Reshaping a minibinder against an NlpC/P60 family protein

The starting design is a 71-residue minibinder with three helices, the first two of which lie against an NlpC/P60 family protein from Limnobacter. Every structure and binding effect described here is a computed prediction, not a measurement.

Target sequence: MSKVFAVPLRWTVSAAIALSGFAWSTSHAATTTLESAEDMQVGQAIEEQYEHWKGTRHRLGGTSEAGIDCSAFIQNLFAQHFGIDLPRSSREQMVLGSSVPLERLRIGDLMFFRSGPTRRHVAVYIGKGRFLHVSAREGVAISSMNEAYWKHRFLLARRLM

Starting design: MSDSDDEMSEEDLEEFQRLLQRRMRRFPQKNQERFLEALADFLDSEPSDEGLVERFKAFLERFDRRLRAEQ

Predicted starting complex, target first:
């Protein structure tokens, strides 16, 4: 079975941070620093995605700047910025990766909601309860789990990276 | 106010989410794909939110029964 969509090529988060000057203790602080740097890199990529796509309207089945839907937007983000080819539909995207409880969300995790015209909506977490997605009403937008609409429609989260 | 007829009560929404999250924690990674596929079918086949919690409990029972029969 092909695993092109679900599995990152790397087993650990450390490859990009291994500098020769860090040759000593791999303490709890060192582990935290690597995770923070990875979050920053992923967060910067998602910010670039938002800056490019903001103002783009929602269109069911859309795949372009003329109009895009939620799963195509996520597909584009992962292909352009992370080199990961995701399937086209949110249904197929929902089964990829590994389960993430809400209290352990990290930047780049996918969030799925019971919302939108197909009743399944996908977004990417960007920290502090916020997520980037394509709102049917607002287009490419940042929304929050603090909003009752999204809080009450949350289904699950998946980690692909 | 808003379209309250299309929305479940806050209590029902929280119960549905609680049941779903508890179930997601119980599955080893190898069984999660099967559950998520069945969940997707459940969500697609149930267009109304009416009785969602009761229907979801029944879905969970059916899924668990199927798993036990395969062991």

On the binder's helix 1, E10 and L13 rest against target H152, while F16 and L20 cover target L155. Q17 and Q21 hydrogen-bond to the nearby target backbone, and R25 pairs with target E103. On helix 2, Q32 hydrogen-bonds to target R158, L36 lies against target V95 and R158, A40 meets target R91, and L43 touches target L155. The binder's acidic E7, D41, D44 and D49 form salt bridges with target arginines.

Each candidate makes substitutions in the current lead, the best binder so far, and is compared with it.

Problem: Would D49→E with L52→F make this binder worse at binding the target, or better?

Solution: Neither, by prediction, so the starting design remains the current lead. Loop residue D49 has a salt bridge to target R114, whereas E49 finds no lasting partner. On helix 3, L52 only grazes that arginine and F52 rests against it. New contacts elsewhere, including a hydrogen bond from binder S48 to target R114, may help offset the lost bridge.

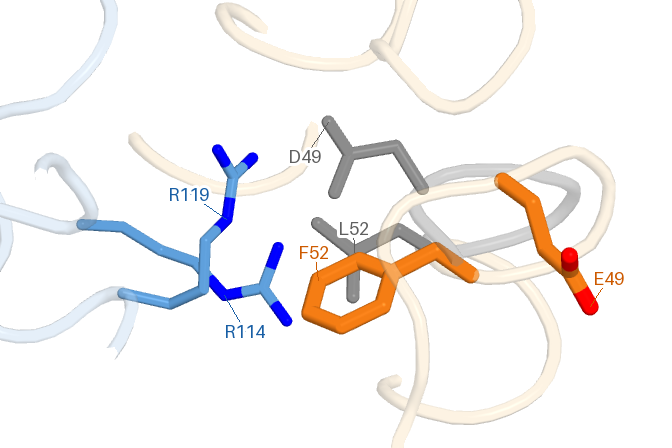
L52→F and D49→E near target R114 and R119, with old side chains gray, new ones orange and target residues blue. Throughout, dashed lines are the polar contacts of just the one model drawn; only those that persist from model to model count as bonds in the text.

Problem: Is it true that Q17→V, R25→E and D41→Y would leave binding unaffected?

Solution: No, predicted binding drops sharply, and the binder has no reliable placement. Valine cannot reproduce Q17's hydrogen bonds to the backbone of target K151 and F154. E25 would face a like charge in target E103, and Y41 lacks the charge that pairs with target R91. Any of these could contribute.

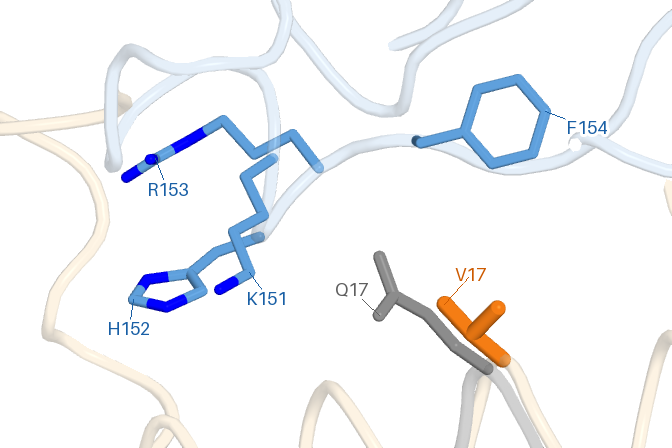
Q17→V, overlaid on the earlier pose, beside target K151, H152 and F154.

Problem: What do L13→R and L43→D do to affinity for the target?

Solution: They greatly reduce predicted affinity, and no convincing complex emerges. The leucines, on helices 1 and 2, lie against target H152 and L155 respectively. Charged groups are costly to shield from water, which may make them poor replacements here.

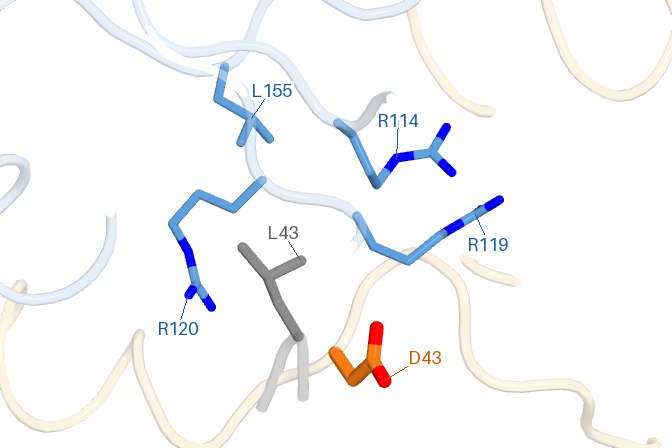
L43→D, overlaid on the earlier pose, near target R114, R120 and L155.

Problem: Hypothetically, would E10→P and L39→F weaken binding or strengthen it?

Solution: They strengthen predicted binding, and this candidate becomes the current lead. P10 keeps the glutamate's contact with target H152, early in helix 1, where proline is often tolerated. On helix 2, L39 scarcely reaches target L156, but the larger F39 settles against it. Binder Q17 also gains contact with target H152. Fuller hydrophobic packing is a plausible cause, though neither substitution is tested alone.

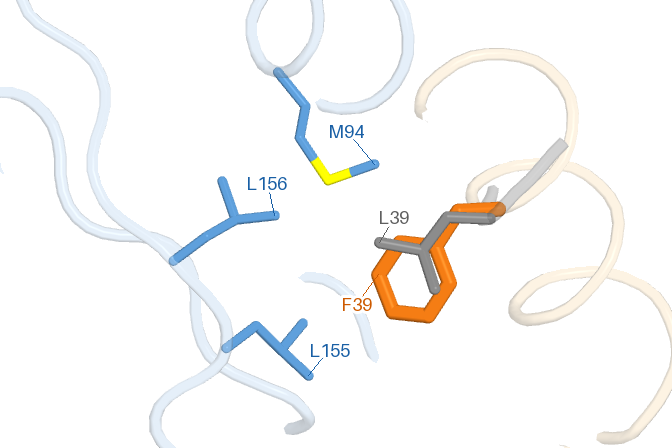
L39→F beside target M94, L155 and L156.

Problem: Would binding be unaffected by Q32→E, P47→E and S48→T?

Solution: Yes, modelled binding is essentially unaffected, and the current lead stays. E32 turns a hydrogen bond with target R158 into a salt bridge. In the loop after helix 2, E47 loses the proline's backbone hydrogen bond to target R119, while T48, like serine, only brushes target R114. Binder R25 and A40 gain polar contacts too, without an evident net benefit.

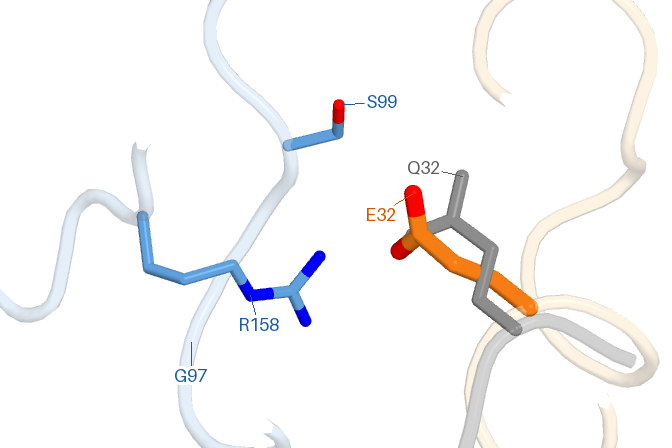
Q32→E beside target G97, S99 and R158.

Problem: How does affinity respond to L36→G and A40→F?

Solution: Predicted affinity falls steeply, with no dependable bound arrangement. Glycine removes the side chain that covers target V95 and tends to loosen helices. One turn along helix 2, phenylalanine puts a large ring where alanine fits against target R91. A hollow, crowding or both could be responsible.

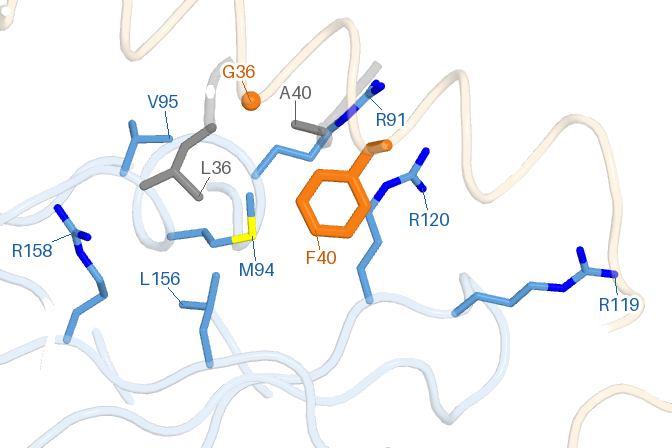
A40→F and L36→G near target R91, M94, V95 and R120.

Problem: Would A40→R with L52→I make for a worse binder or a better one?

Solution: Far worse, by prediction, and its position on the target is uncertain. R40 would bring a long, positive side chain to alanine's spot against target R91, inviting crowding and repulsion. I52 alters the shape of a residue resting on target R114, so it may share the blame.

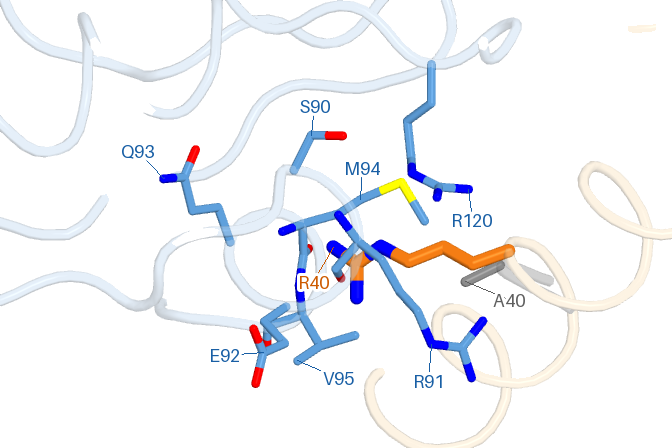
A40→R, overlaid on the earlier pose, near target R91, M94 and R120.

Problem: Is it true that M1→S, M8→L and L13→A would leave binding as it is?

Solution: No, predicted binding rises, and all three pass into the current lead. In the opening loop, M8 has no stable partner, but L8 lies against target R114, whose side chain offers a nonpolar stem as well as a charge. A13 keeps the leucine's contact with target H152, and position 1 has no steady contact in either form. The new packing may explain the gain, though the effects cannot be separated.

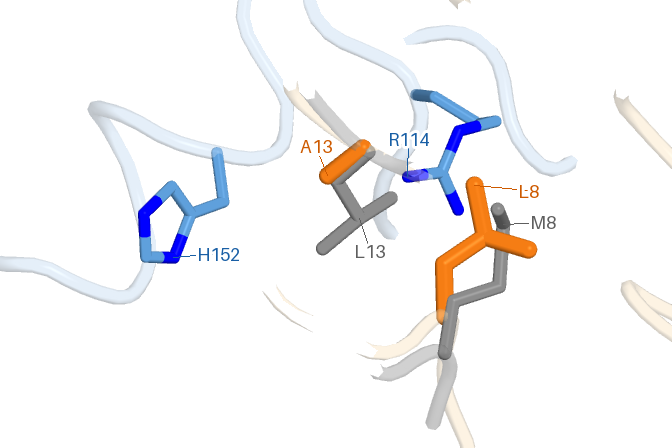
L13→A and M8→L near target H152 and R114, with the old binder overlaid on the new pose.

Problem: What do D3→G and L52→M do to affinity?

Solution: They leave computed affinity about the same, and neither is kept. Loop position 3 has no lasting contact before or after, and M52 leans on target R114 as leucine does. Binder D49 loses its salt bridges to target R114 and R119, perhaps balanced by new contacts from binder D5, D6 and L43.

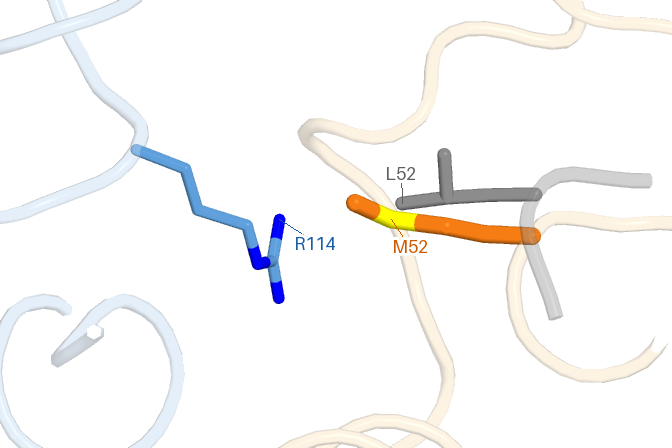
L52→M beside target R114.

Problem: Hypothetically, would E7→A and L36→H hurt binding or help it?

Solution: They hurt predicted binding badly, leaving no trustworthy placement. Alanine trims a loop residue that touches target R153. Histidine puts a polar ring where L36 meets target V95 and R158, probably a poor match for the valine's nonpolar surface.

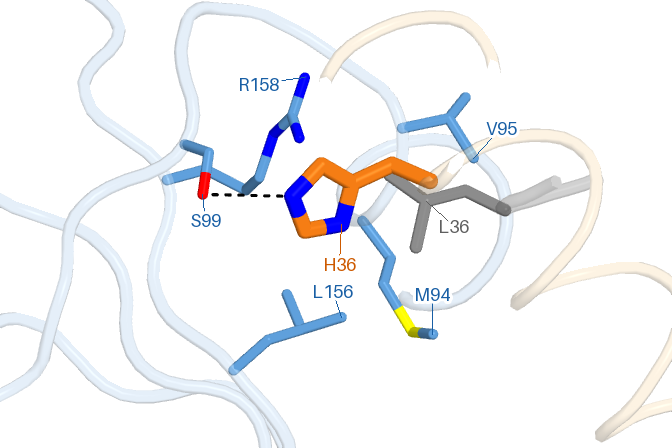
L36→H near target M94, V95, L156 and R158.

Problem: Would D3→Q and Q32→D leave binding unchanged?

Solution: Yes, essentially unchanged in the prediction, so the current lead stands. Position 3 still has no steady partner. D32 replaces glutamine's hydrogen bond to target R158 with a salt bridge, whose attraction may be offset by the cost of displacing water.

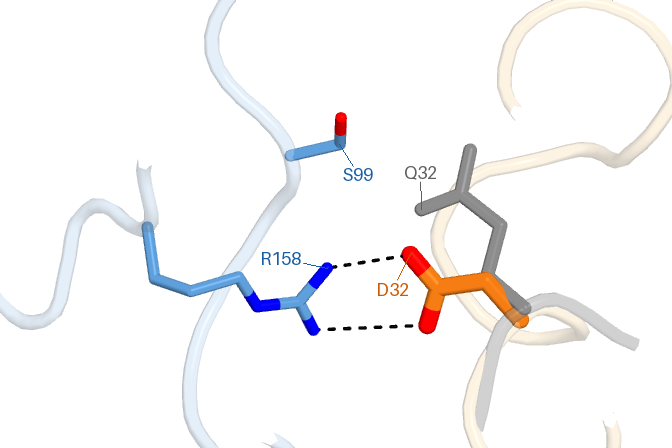
Q32→D beside target S99 and R158.

Problem: What happens to affinity with L20→Q, L36→Q and L52→M?

Solution: Predicted affinity drops a long way, and no clear binding mode remains. M52, at the contact with target R114, was tolerated earlier, so suspicion falls on the glutamines. They bring polar amides to where L20 covers target L155 and L36 covers target V95 and R158, probably weakening the hydrophobic contact of both helices.

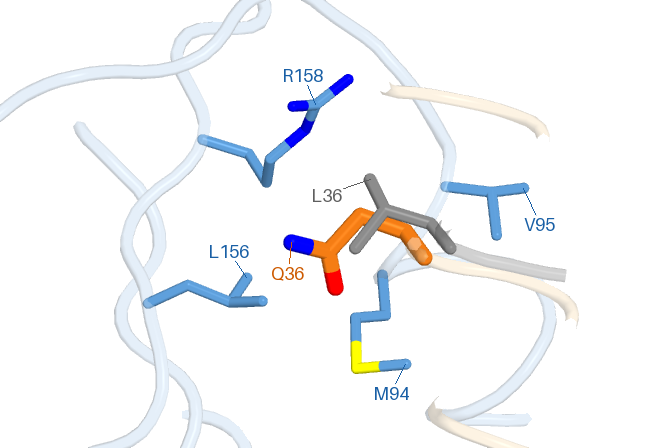
L36→Q, overlaid on the earlier pose, near target V95, L156 and R158.

Problem: Would the binder do worse or better with E7→Y and A40→Y?

Solution: Much worse in predicted binding, without a credible bound structure. Tyrosine replaces the acidic E7 beside target R153. A40 sits so close to target R91 and R120 that its backbone hydrogen-bonds to both, suggesting little room for an aromatic ring.

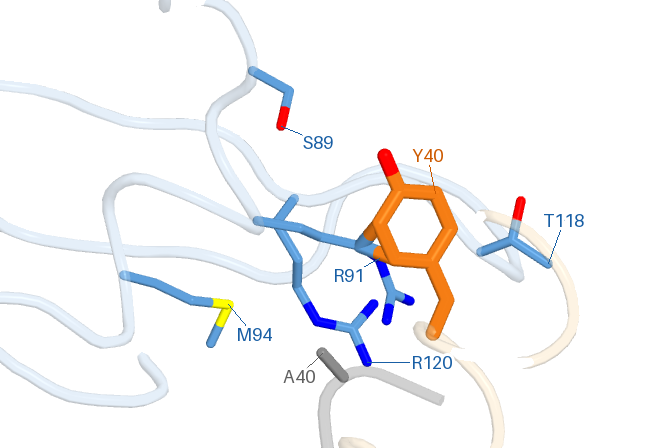
A40→Y near target R91, M94 and R120.

Problem: Is it true that Q32→D with L43→E would make no difference to binding?

Solution: No, modelled binding drops heavily, even though both new residues form salt bridges. D32 pairs with target R158, as it did harmlessly before. E43 pairs with target R120, where leucine only skims target R120 and L155. But the binder shifts, and despite new contacts from Q21 and M24, its P10, F16 and L36 lose their hold on target H152, L155 and V95. The charge at 43 seems the likelier cause.

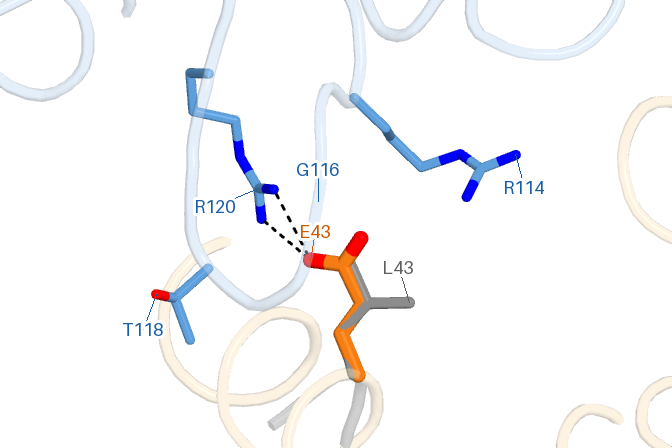
L43→E near target R114, T118 and R120, with the old binder overlaid on the new pose.

Problem: What do L20→R, D44→N and E46→Y do to affinity?

Solution: They reduce predicted affinity severely, and the binder sits differently. R20 trades leucine's packing on target L155 for a hydrogen bond to its backbone and contact with target F154. N44 gives up salt bridges to target R91 and R120, instead hydrogen-bonding to R91 and touching target M94 and V95. Loop position 46 goes from grazing target R119 to a backbone hydrogen bond with target R91. The new contacts apparently cannot replace the old.

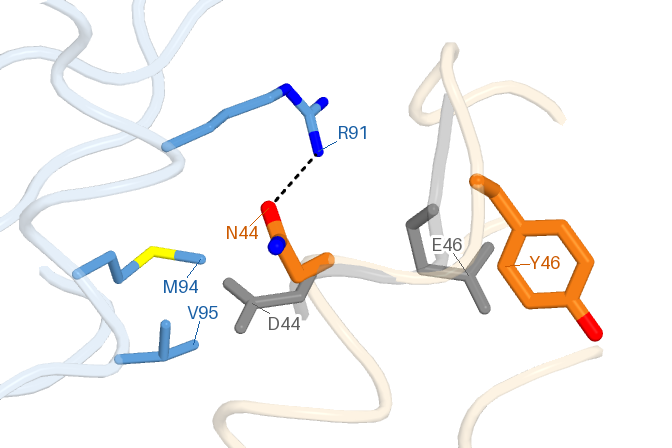
D44→N and E46→Y near target R91, M94 and V95, with the old binder overlaid on the new pose.

Problem: Would Q17→V and Q32→S make binding weaker or stronger?

Solution: Far weaker, by prediction, with no reliable placement. Valine has no amide to replace Q17's hydrogen bonds to the backbone of target K151, H152 and F154, and serine may be too short to reach target R158. Position 32 has accepted other residues, while both candidates with V17 fare badly, which points toward Q17 without proving it.

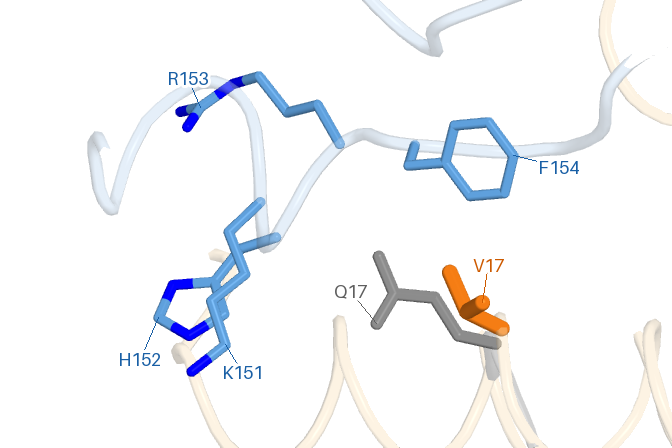
Q17→V, overlaid on the earlier pose, near target K151, H152, R153 and F154.

Problem: Is binding indifferent to E33→L and A40→N?

Solution: No, predicted binding rises, making this candidate the current lead. On helix 2, E33 hardly meets target V95, whereas L33 rests against it. N40 keeps alanine's packing on target R91 and backbone hydrogen bond to target R120, and its amide bonds to R120 and the backbone of R91. Binder F39, L43 and E46 gain contacts as well. Asparagine seems compact enough for this spot, though either substitution could supply the gain.

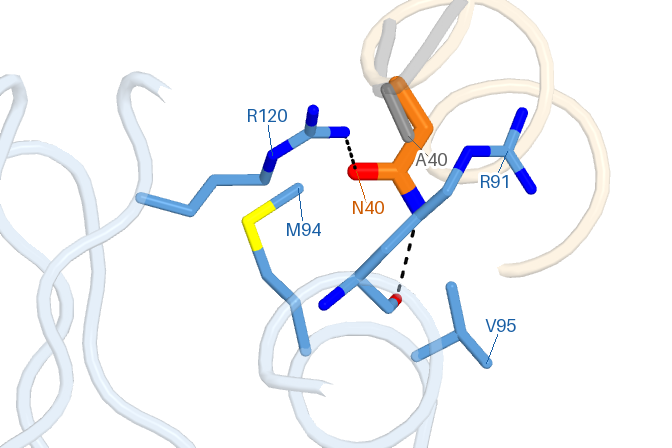
A40→N among target R91, M94, V95 and R120.

Problem: How do L20→F, L36→N and E46→S affect affinity?

Solution: They lower computed affinity greatly. F20 keeps contact with target L155 and adds L156, and S46 retains the backbone hydrogen bond to target R119. N36, however, only brushes the patch around target V95 that leucine covers. Some contacts appear elsewhere, but binder P10 and A13 come off target H152, and F16 off target L155. Lost packing at 36 or extra bulk at 20 may disturb the fit.

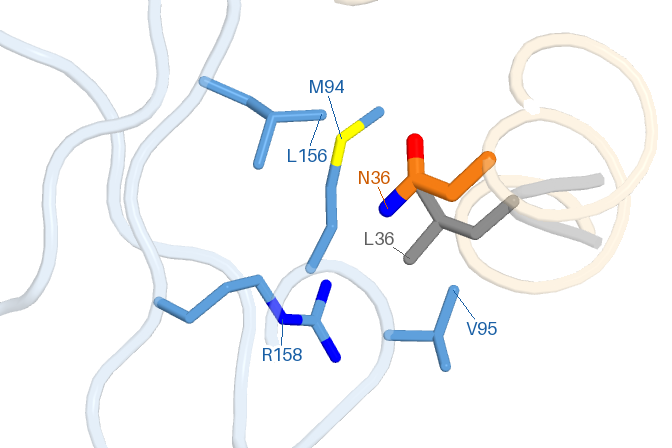
L36→N near target M94, V95, L156 and R158.

Problem: Hypothetically, would Q32→E and D64→A make this binder worse or better?

Solution: Neither, in predicted binding, so the current lead stays. Q32 now only skims target S99 and R158, and E32 forms a salt bridge with the latter, again without clear benefit. Position 64, on helix 3, has no steady target contact in either form.

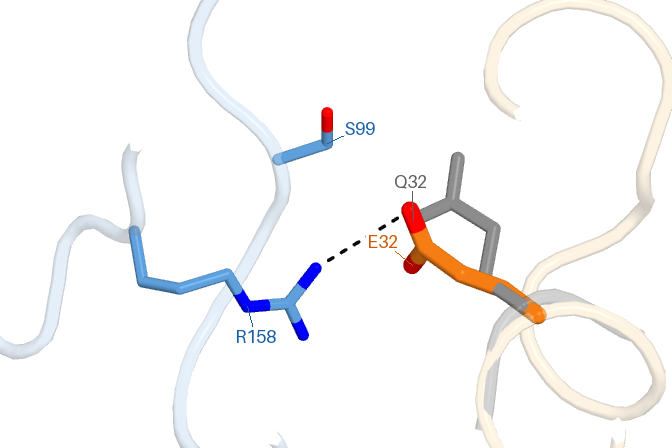
Q32→E near target S99 and R158.

The best design overall carries M1→S, M8→L, E10→P, L13→A, E33→L, L39→F and A40→N. It is predicted to bind far better than the starting design, and its interface is modelled with confidence.

Final design: SSDSDDELSPEDAEEFQRLLQRRMRRFPQKNQLRFLEAFNDFLDSEPSDEGLVERFKAFLERFDRRLRAEQ

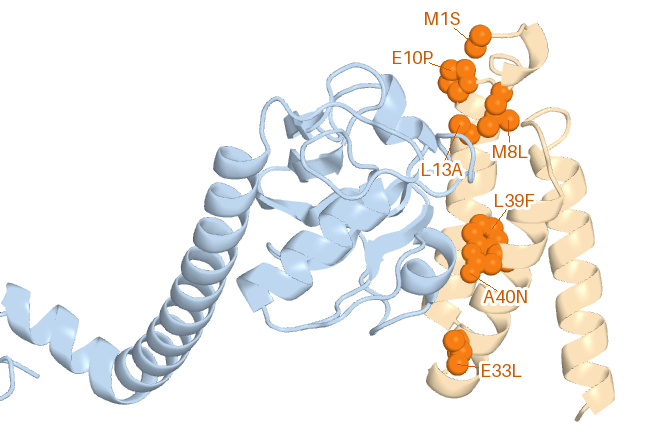
The final complex, with the target pale blue, the binder pale orange and side chains that differ from the start as orange spheres.

The predictions favor a binder that covers the target's nonpolar patches with hydrophobic side chains: F16 and L20 on target L155, L33 and L36 on target V95, and F39 on target M94 and L155. Nearby, L8 and L52 lie against target R114, and compact P10 and A13 suffice at target H152. Amides suit the exposed target backbone, with Q17 and Q21 bonding along target K151 to L155, and N40 at target R91. Acidic D41, D44 and D49 complement target R91, R120, R114 and R119, while R25 pairs with target E103.

Because substitutions come in groups, the warnings for single positions are inferences. The predictions disfavor glycine or polar residues at binder position 36, polar or charged ones at 20, aromatic rings or arginine at 40, acids at 43 and valine at 17. Position 32 accepts glutamine or either acid, but a salt bridge there brings no clear gain. Above all, they favor keeping the hydrophobic contacts and the hydrogen bonds to the target backbone intact, with matching charges around them.